# Shaping a nanobody against a DUF6504 protein

A histidine, able both to stack against neighbours and to form hydrogen bonds, sits among the strands at this site on a bacterial DUF6504 domain-containing protein. The binder is a 113-residue nanobody. All structures and binding outcomes here come from computation, and none has been measured.

Target sequence: MAESIKEDIKVIAVFDKGVKPVKFRWRGRLFAITEVTHTWSSREGSSSILHFSVTDGASLFELVYNQASMRWSIEASE

Starting nanobody: QVQLQESGGGLVQAGGSLRLSCAASGNISSINDMGWYRQAPGKEREFVAAIHRDGKPYYADSVKGRFTISRDNAKNTVYLQMNSLKPEDTAVYYCASTSGRYWGQGTQVTVSS

Structure prediction before any mutation:
Amino acid sequence: MAESIKEDIKVIAVFDKGVKPVKFRWRGRLFAITEVTHTWSSREGSSSILHFSVTDGASLFELVYNQASMRWSIEASE
Amino acid sequence: QVQLQESGGGLVQAGGSLRLSCAASGNISSINDMGWYRQAPGKEREFVAAIHRDGKPYYADSVKGRFTISRDNAKNTVYLQMNSLKPEDTAVYYCASTSGRYWGQGTQVTVSS
């Protein structure tokens, strides 16, 4: 089966009645988000985790925000 | 790794319909989103539609109401039903997923006036 990994990333986001990621840096490249195509939440222990499906117009990505730690990561397949 | 195979492209008259398919195989258990992009000659690739594993679709404004994306999770296949086709829909259509940023070879859609 495929294994996914989470990598820490830096994200520019807007906090306005919620959280909206706008740009992220991953593996040395800057990506500008053109659309957030889906959002959902989950829990990890007592932490609330926000998930964002996004596109930069050329690729699809999943960004993950841990509201407790205030850290962003990206889901990547190896 | 993930492999994506597009099919269903072709030549069609304006106002007609086509149904594209994208079958995913390989390391697919981590794929939450699949979608379609298109690229016409001399233009940048543009987003068309995406669908999440939970069935939630999302469409670019230019195709809303004409295109429908659907997903069969058991077959790991995504479909793009394209109705009311216009010459400006002419492009190579590419399937994409969140896993590994894989792309197929693309399938040509040509809409004649």

Numbering runs sequentially along each chain, without an antibody scheme. Residues belong to the nanobody unless marked as the target's, and CDR1, CDR2 and CDR3 are its binding loops. Each trial applies a pair of edits to the running best, initially the starting nanobody.

## 1. p.Ser29Ala and p.Lys56Leu

Ser29 in CDR1 has no stable contact, while Lys56 in CDR2 lies against target His38. Is there any binding benefit from these edits?

None: they are a large predicted liability and are dropped. No reliable bound structure emerges. Branched leucine may fit beside the histidine less well than flexible lysine, though the alanine could also matter.

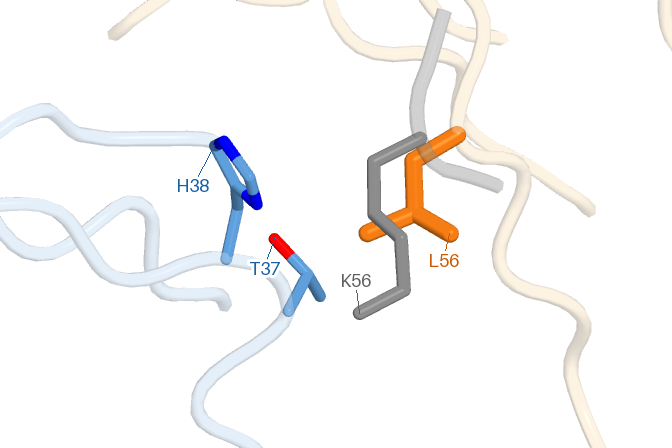
The p.Lys56Leu edit beside target Thr37 and His38, with the old side chain gray, the new one orange and target residues blue. Throughout, dashed lines are the polar contacts of just the one model drawn; some don't hold up in repeat predictions, and the text doesn't count them.

## 2. p.Lys56Asn and p.Tyr58Leu

In CDR2, Lys56 rests on target His38, and Tyr58 hydrogen-bonds to target Glu35 while leaning on target Thr37. Does this pair improve, impair or maintain binding?

It likely impairs binding severely and is discarded. The nanobody's placement becomes uncertain. Leucine's side chain cannot hydrogen-bond to glutamate, and asparagine is shorter than lysine, so either edit could loosen this loop.

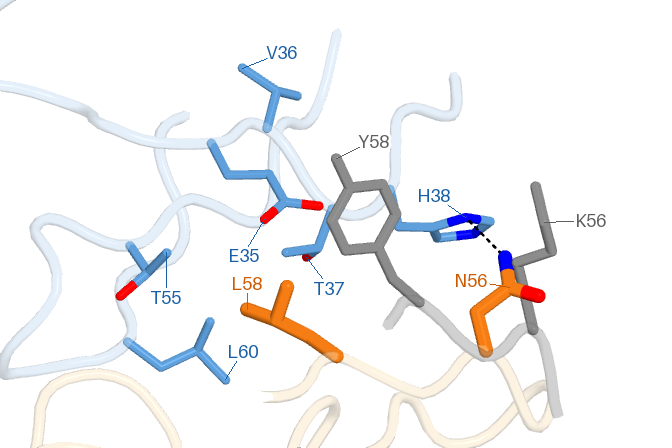
The p.Tyr58Leu and p.Lys56Asn edits near target Glu35, Thr37 and His38.

## 3. p.Asn27Thr and p.Thr98Leu

Asn27 in CDR1 touches target Ala2, and Thr98 in CDR3 sits against target Leu60 and Phe61. Would this variant hurt the binder's grip?

Yes, it is predicted to weaken binding greatly, so the running best stays. No convincing complex forms. Leucine suits a hydrophobic patch in principle, but may be too bulky here; the effect of Thr27 cannot be separated.

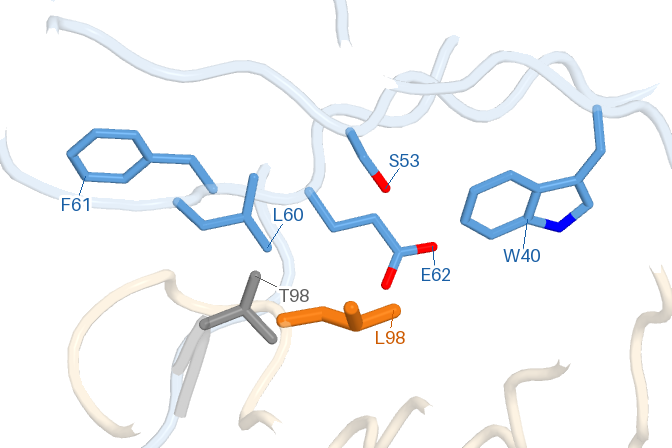
The p.Thr98Leu edit near target Leu60, Phe61 and Glu62.

## 4. p.Ser29Gly and p.Ser99His

Ser29 has no lasting partner, and Ser99 in CDR3 only grazes target Ser77. True or false: this variant would outperform the running best.

False: the two roughly tie in predicted binding, and the edits are not kept. Gly29 makes no stable contact. His99 meets target Trp26, Ser59 and Phe61 and forms a backbone hydrogen bond with target Leu60. However, the nanobody shifts, and framework Tyr37 loses its hydrogen bond to target Thr55 and its contact with target Gly57 and Ala58. Gains and losses may cancel.

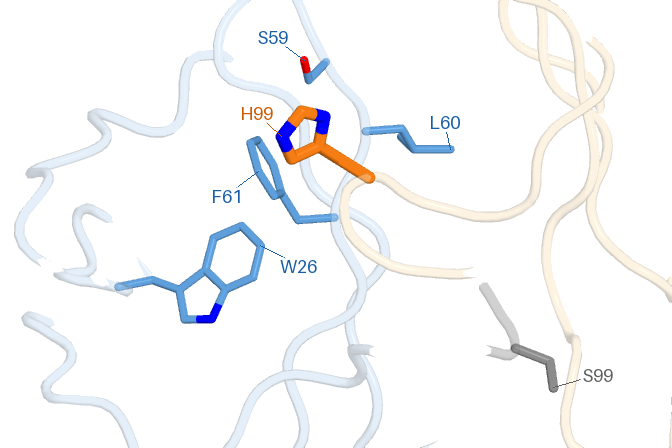
The p.Ser99His edit near target Trp26, Ser59, Leu60 and Phe61, with the old binder laid onto the new pose.

## 5. p.Asp33Thr and p.Tyr58His

Asp33 in CDR1 hydrogen-bonds to target Ser53. Tyr58 bonds to target Glu35 and touches target Thr37. Does binding benefit from this pair?

Yes, the predicted benefit is large, and this becomes the running best. Thr33 keeps the hydrogen bond and also nestles against target Ser53 and Leu60. His58 still bonds to target Glu35 and touches target Thr37. Elsewhere, Asn32 reaches target Trp40, Phe47 reaches target Glu35, and Tyr37 bonds to the backbone of target Leu60.

Threonine's methyl group probably suits the leucine better than a carboxylate does, and the smaller ring may allow closer seating. Neither edit can claim the credit alone.

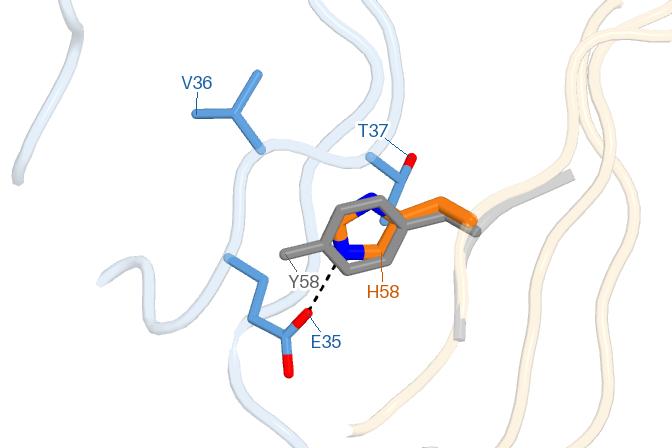
The p.Tyr58His edit beside target Glu35, Val36 and Thr37.

## 6. p.Asp54Ser and p.Tyr102Gln

Asp54 in CDR2 hydrogen-bonds to target His38, and Tyr102 in CDR3 rests against target Ser77. Is binding likely to improve, decline or hold?

It likely declines sharply, and both edits are set aside. Ser54 merely brushes the histidine, Gln102 finds no stable partner, and framework Trp103 leaves target Ser59. Serine probably lacks the reach and charge that make aspartate a good partner for histidine, although losing the tyrosine may contribute.

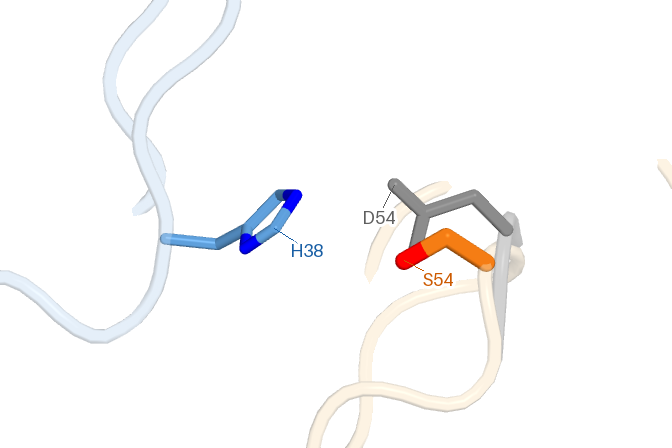
The p.Asp54Ser edit beside target His38.

## 7. p.His52Thr and p.His58Tyr

In CDR2, His52 lies against target His38 and Trp40, while His58 bonds to target Glu35 and touches target Thr37. Would these edits loosen the grip?

Yes, predicted binding is far weaker, and neither is kept. The complex cannot be modelled reliably. Threonine removes a ring from between aromatic neighbours, and restoring tyrosine may undo part of the earlier gain.

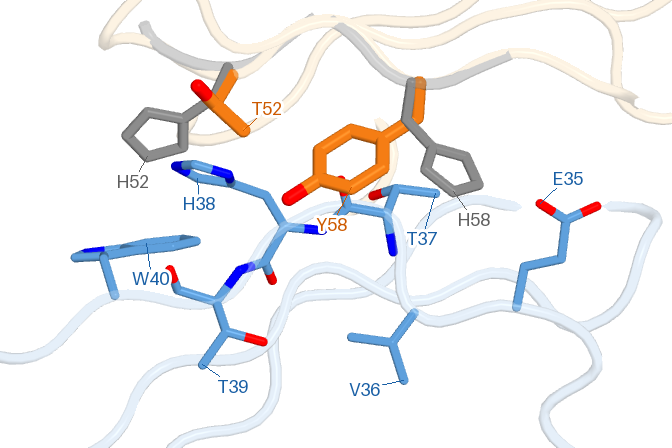
The p.His58Tyr and p.His52Thr edits near target Glu35, Thr37, His38 and Trp40, laid onto the earlier pose.

## 8. p.Met34Leu and p.His52Ser

Met34 in CDR1 skims target Leu60, and His52 contacts target His38 and Trp40. True or false: this variant would bind better than the running best.

False: it is expected to fall far short and is dropped. No dependable binding position appears. Serine probably leaves a gap beside the target's rings, while replacing the largely inward-facing methionine could disturb the nanobody itself.

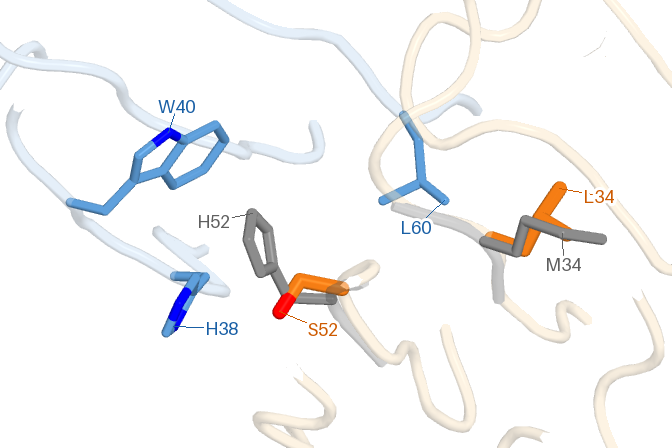
The p.His52Ser and p.Met34Leu edits near target His38, Trp40 and Leu60, laid onto the earlier pose.

## 9. p.His58Asp and p.Ser97Gly

His58 bonds to target Glu35 beside target Thr37, and Ser97 in CDR3 lightly touches target Leu60. Is there any binding gain here?

None: the pair carries a heavy predicted cost, leaving the running best unchanged. The bound arrangement is unresolved. Aspartate would face the glutamate with a like charge, and glycine may make CDR3 floppier.

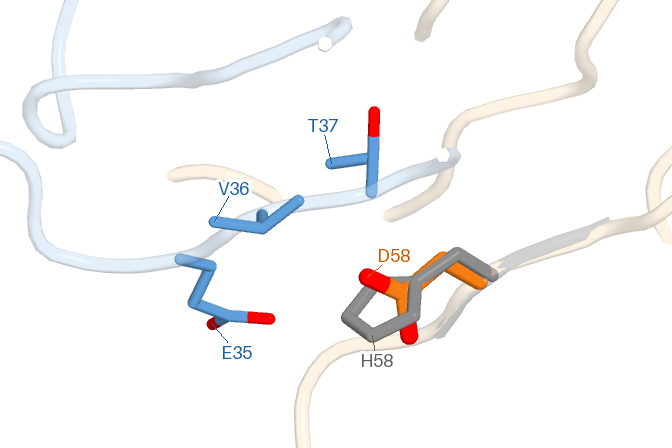
The p.His58Asp edit near target Glu35, Val36 and Thr37, laid onto the earlier pose.

## 10. p.Tyr59Ala and p.Arg101Leu

Tyr59 in CDR2 grazes target Glu35. Arg101 in CDR3 bonds to the backbone of target Ser77 but sits near the similarly charged target Arg27. Do the edits improve, impair or maintain binding?

They likely impair it and are not kept. Ala59 has no stable contact, and Leu101 rests on target Ser77 without the hydrogen bond. His52 gains a bond to target His38, and Tyr102 touches target Ala2. Relieving the repulsion apparently does not offset losing the arginine's bond or the tyrosine's bulk.

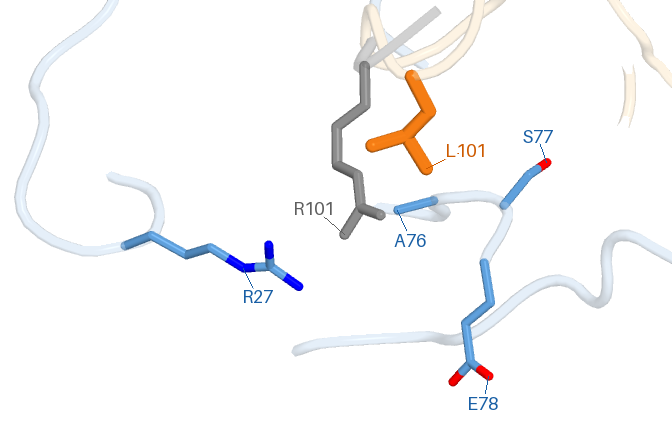
The p.Arg101Leu edit near target Arg27, Ala76, Ser77 and Glu78.

## 11. p.His58Tyr and p.Arg101Lys

His58 engages target Glu35 and Thr37, while Arg101 bonds to the backbone of target Ser77 near target Arg27. Would this variant weaken the hold?

Yes, greatly, according to the prediction, so it is discarded. No trustworthy complex emerges. Lysine keeps the positive charge with fewer hydrogen-bonding options. Tyr58 works in the starting model, so tyrosine alone is an incomplete explanation.

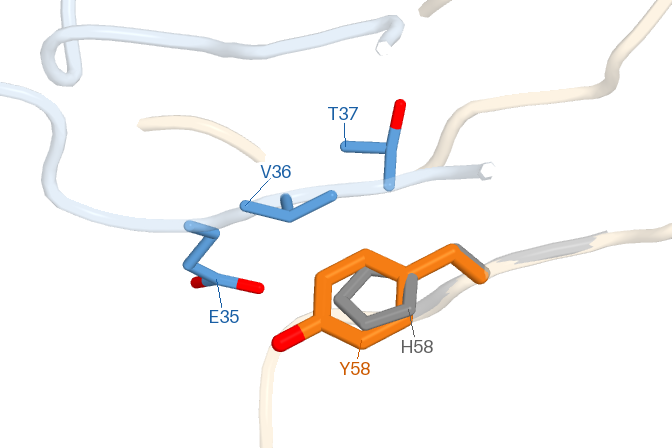
The p.His58Tyr edit near target Glu35, Val36 and Thr37, laid onto the earlier pose.

## 12. p.Ser30His and p.His52Gln

Ser30 in CDR1 brushes target Ser4, and His52 sits against target His38 and Trp40. True or false: these edits would beat the running best.

False: predicted binding is much poorer, and they are dropped. The nanobody finds no well-defined position. Like threonine and serine, glutamine is polar but lacks a ring, suggesting that His52's shape matters. Each of those replacements comes with another edit, however.

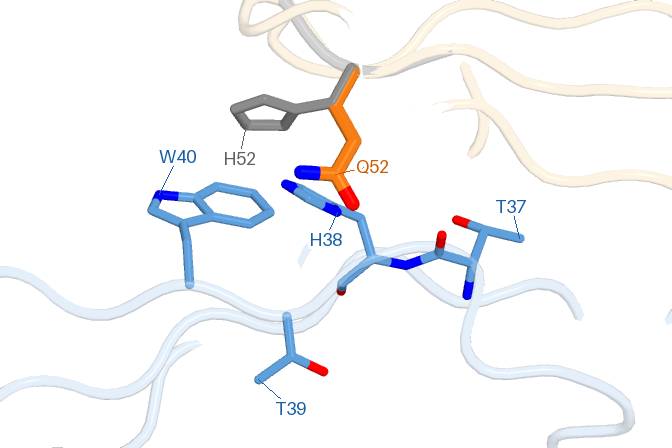
The p.His52Gln edit near target His38 and Trp40, laid onto the earlier pose.

## 13. p.Asn27Arg and p.Ala96Met

Asn27 now hydrogen-bonds to the backbone of target Ala2, and Ala96 in CDR3 just reaches target Leu60. Does the pair offer any binding benefit?

No, it is a predicted liability and is not carried forward. Arg27 touches target Ala2 without the bond. Met96 presses against target Ser59 and Leu60, but Trp103 loses target Ser59 and Tyr102 loses target Ser77. The longer methionine may nudge its neighbours away.

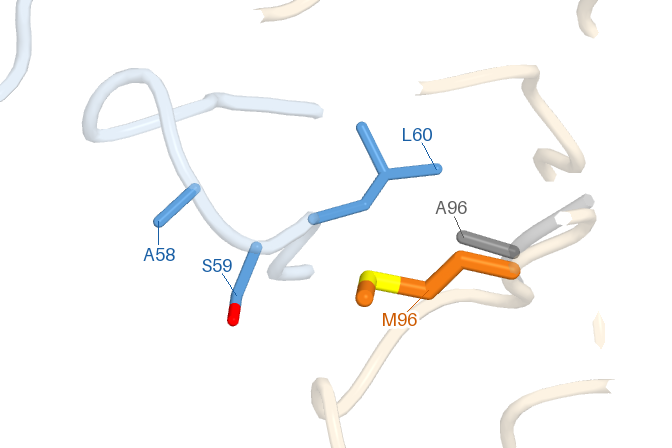
The p.Ala96Met edit beside target Ala58, Ser59 and Leu60.

## 14. p.His58Thr and p.Ala96Phe

His58 bonds to target Glu35 and touches target Thr37, while Ala96 skims target Leu60. Should binding rise, fall or stay level?

It is expected to fall steeply, so the running best stands. No credible bound structure results. Threonine may be too short to reach the glutamate, and phenylalanine, like methionine, may crowd position 96.

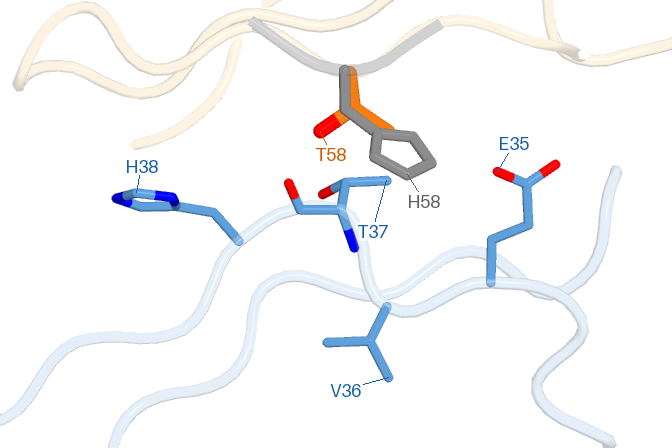
The p.His58Thr edit near target Glu35, Thr37 and His38, laid onto the earlier pose.

## 15. p.Tyr59Thr and p.Arg101Gln

Tyr59 has only a glancing contact with target Glu35. Arg101 bonds to the backbone of target Ser77, close to target Arg27. Would this variant hurt the grip?

No, it is predicted to improve it and becomes the running best. Thr59 makes no stable contact. Gln101 lies against target Trp26 and Phe61 and hydrogen-bonds to the backbone of target Glu75. Asn27 gains contact with target Glu3 and Phe47 with target Gly57, while Tyr102 leaves target Ser77.

Unlike leucine or lysine, glutamine both sheds the charge and can donate a side-chain hydrogen bond. That plausibly explains the gain, though Thr59 may contribute indirectly.

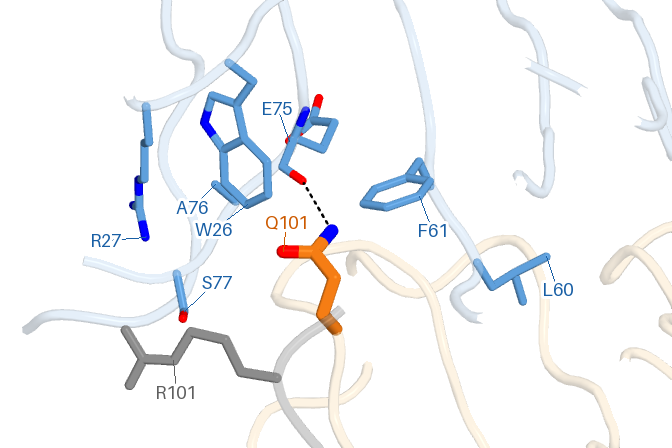
The p.Arg101Gln edit near target Trp26, Arg27, Phe61, Glu75 and Ser77.

## 16. p.Asn32Asp and p.Gly100Ala

Asn32 in CDR1 touches target Trp40 and hydrogen-bonds to target Glu62. Gly100 in CDR3 grazes target Glu75, Ala76 and Ser77. True or false: this variant would outdo the running best.

False: it lags far behind in predicted binding and is dropped. Asp32 sits near the negative charges of target Glu62 and Glu75, and Ala100 has no stable contact. Thr33 gains a bond to target Glu62, but Tyr37 loses its bond to target Leu60's backbone. Repulsion is a likely cause, and alanine may also restrict the loop.

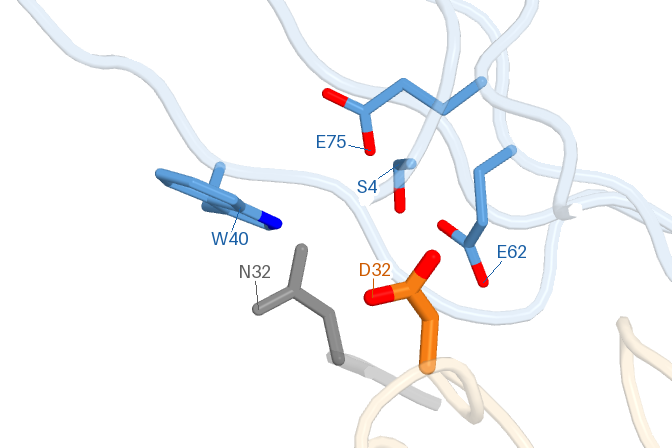
The p.Asn32Asp edit near target Trp40, Glu62 and Glu75.

## 17. p.Ser97Asn and p.Ser99Thr

In CDR3, Ser97 brushes target Leu60, and Ser99 now hydrogen-bonds to target Ser4. Is there any binding benefit from these edits?

None: they bring a large predicted loss and are not kept. The complex is too uncertain to interpret. Threonine retains a hydroxyl, and the larger histidine is tolerated at position 99 in an earlier design, so the contacts do not explain this result.

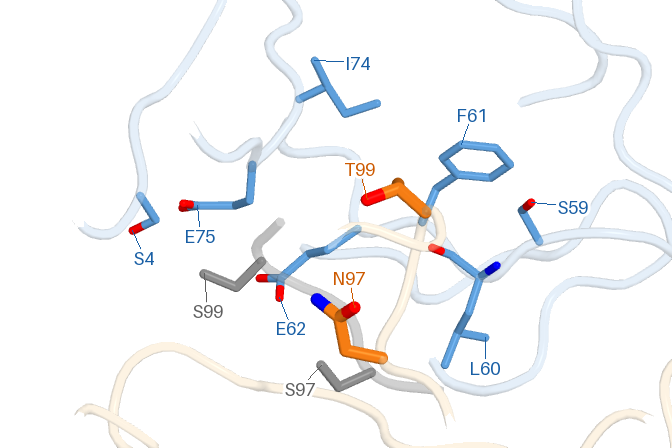
The p.Ser99Thr and p.Ser97Asn edits near target Ser4, Leu60 and Phe61, laid onto the earlier pose.

## What does this target want from a binder?

The overall best comes from trial 15 and carries p.Asp33Thr, p.Tyr58His, p.Tyr59Thr and p.Arg101Gln. Its interface is modelled with confidence, and its predicted binding is far better than the starting nanobody's.

Final nanobody: QVQLQESGGGLVQAGGSLRLSCAASGNISSINTMGWYRQAPGKEREFVAAIHRDGKPHTADSVKGRFTISRDNAKNTVYLQMNSLKPEDTAVYYCASTSGQYWGQGTQVTVSS

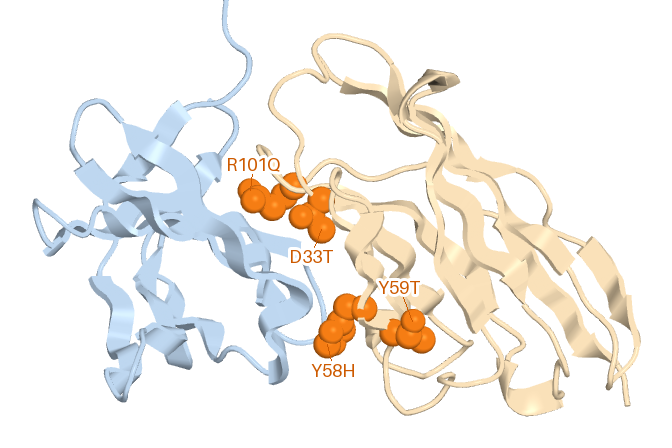
The final complex, with the target pale blue, the binder pale orange and side chains that differ from the start as orange spheres.

The predictions favor a binder that covers the target's strands around Leu60. Framework Tyr37 and Phe47, never edited, supply aromatic surface there, with Tyr37 hydrogen-bonding to target Thr55 and the nearby backbone. Compact Thr33 and Thr98 also meet target Leu60.

In CDR2, they favor a ring at position 52 against target His38 and Trp40, with Asp54 bonding to target His38 and Lys56 alongside. Position 58 does best with histidine donating a hydrogen bond to target Glu35. Neutral amides suit position 32, facing target Glu62, and position 101, beside target Trp26 and Phe61.

Because every edit comes paired, these preferences remain inferences. The predictions discourage negative charge at positions 32 and 58, positive charge or leucine at 101, added bulk at 96 and 98, and giving up CDR2's contacts with target His38.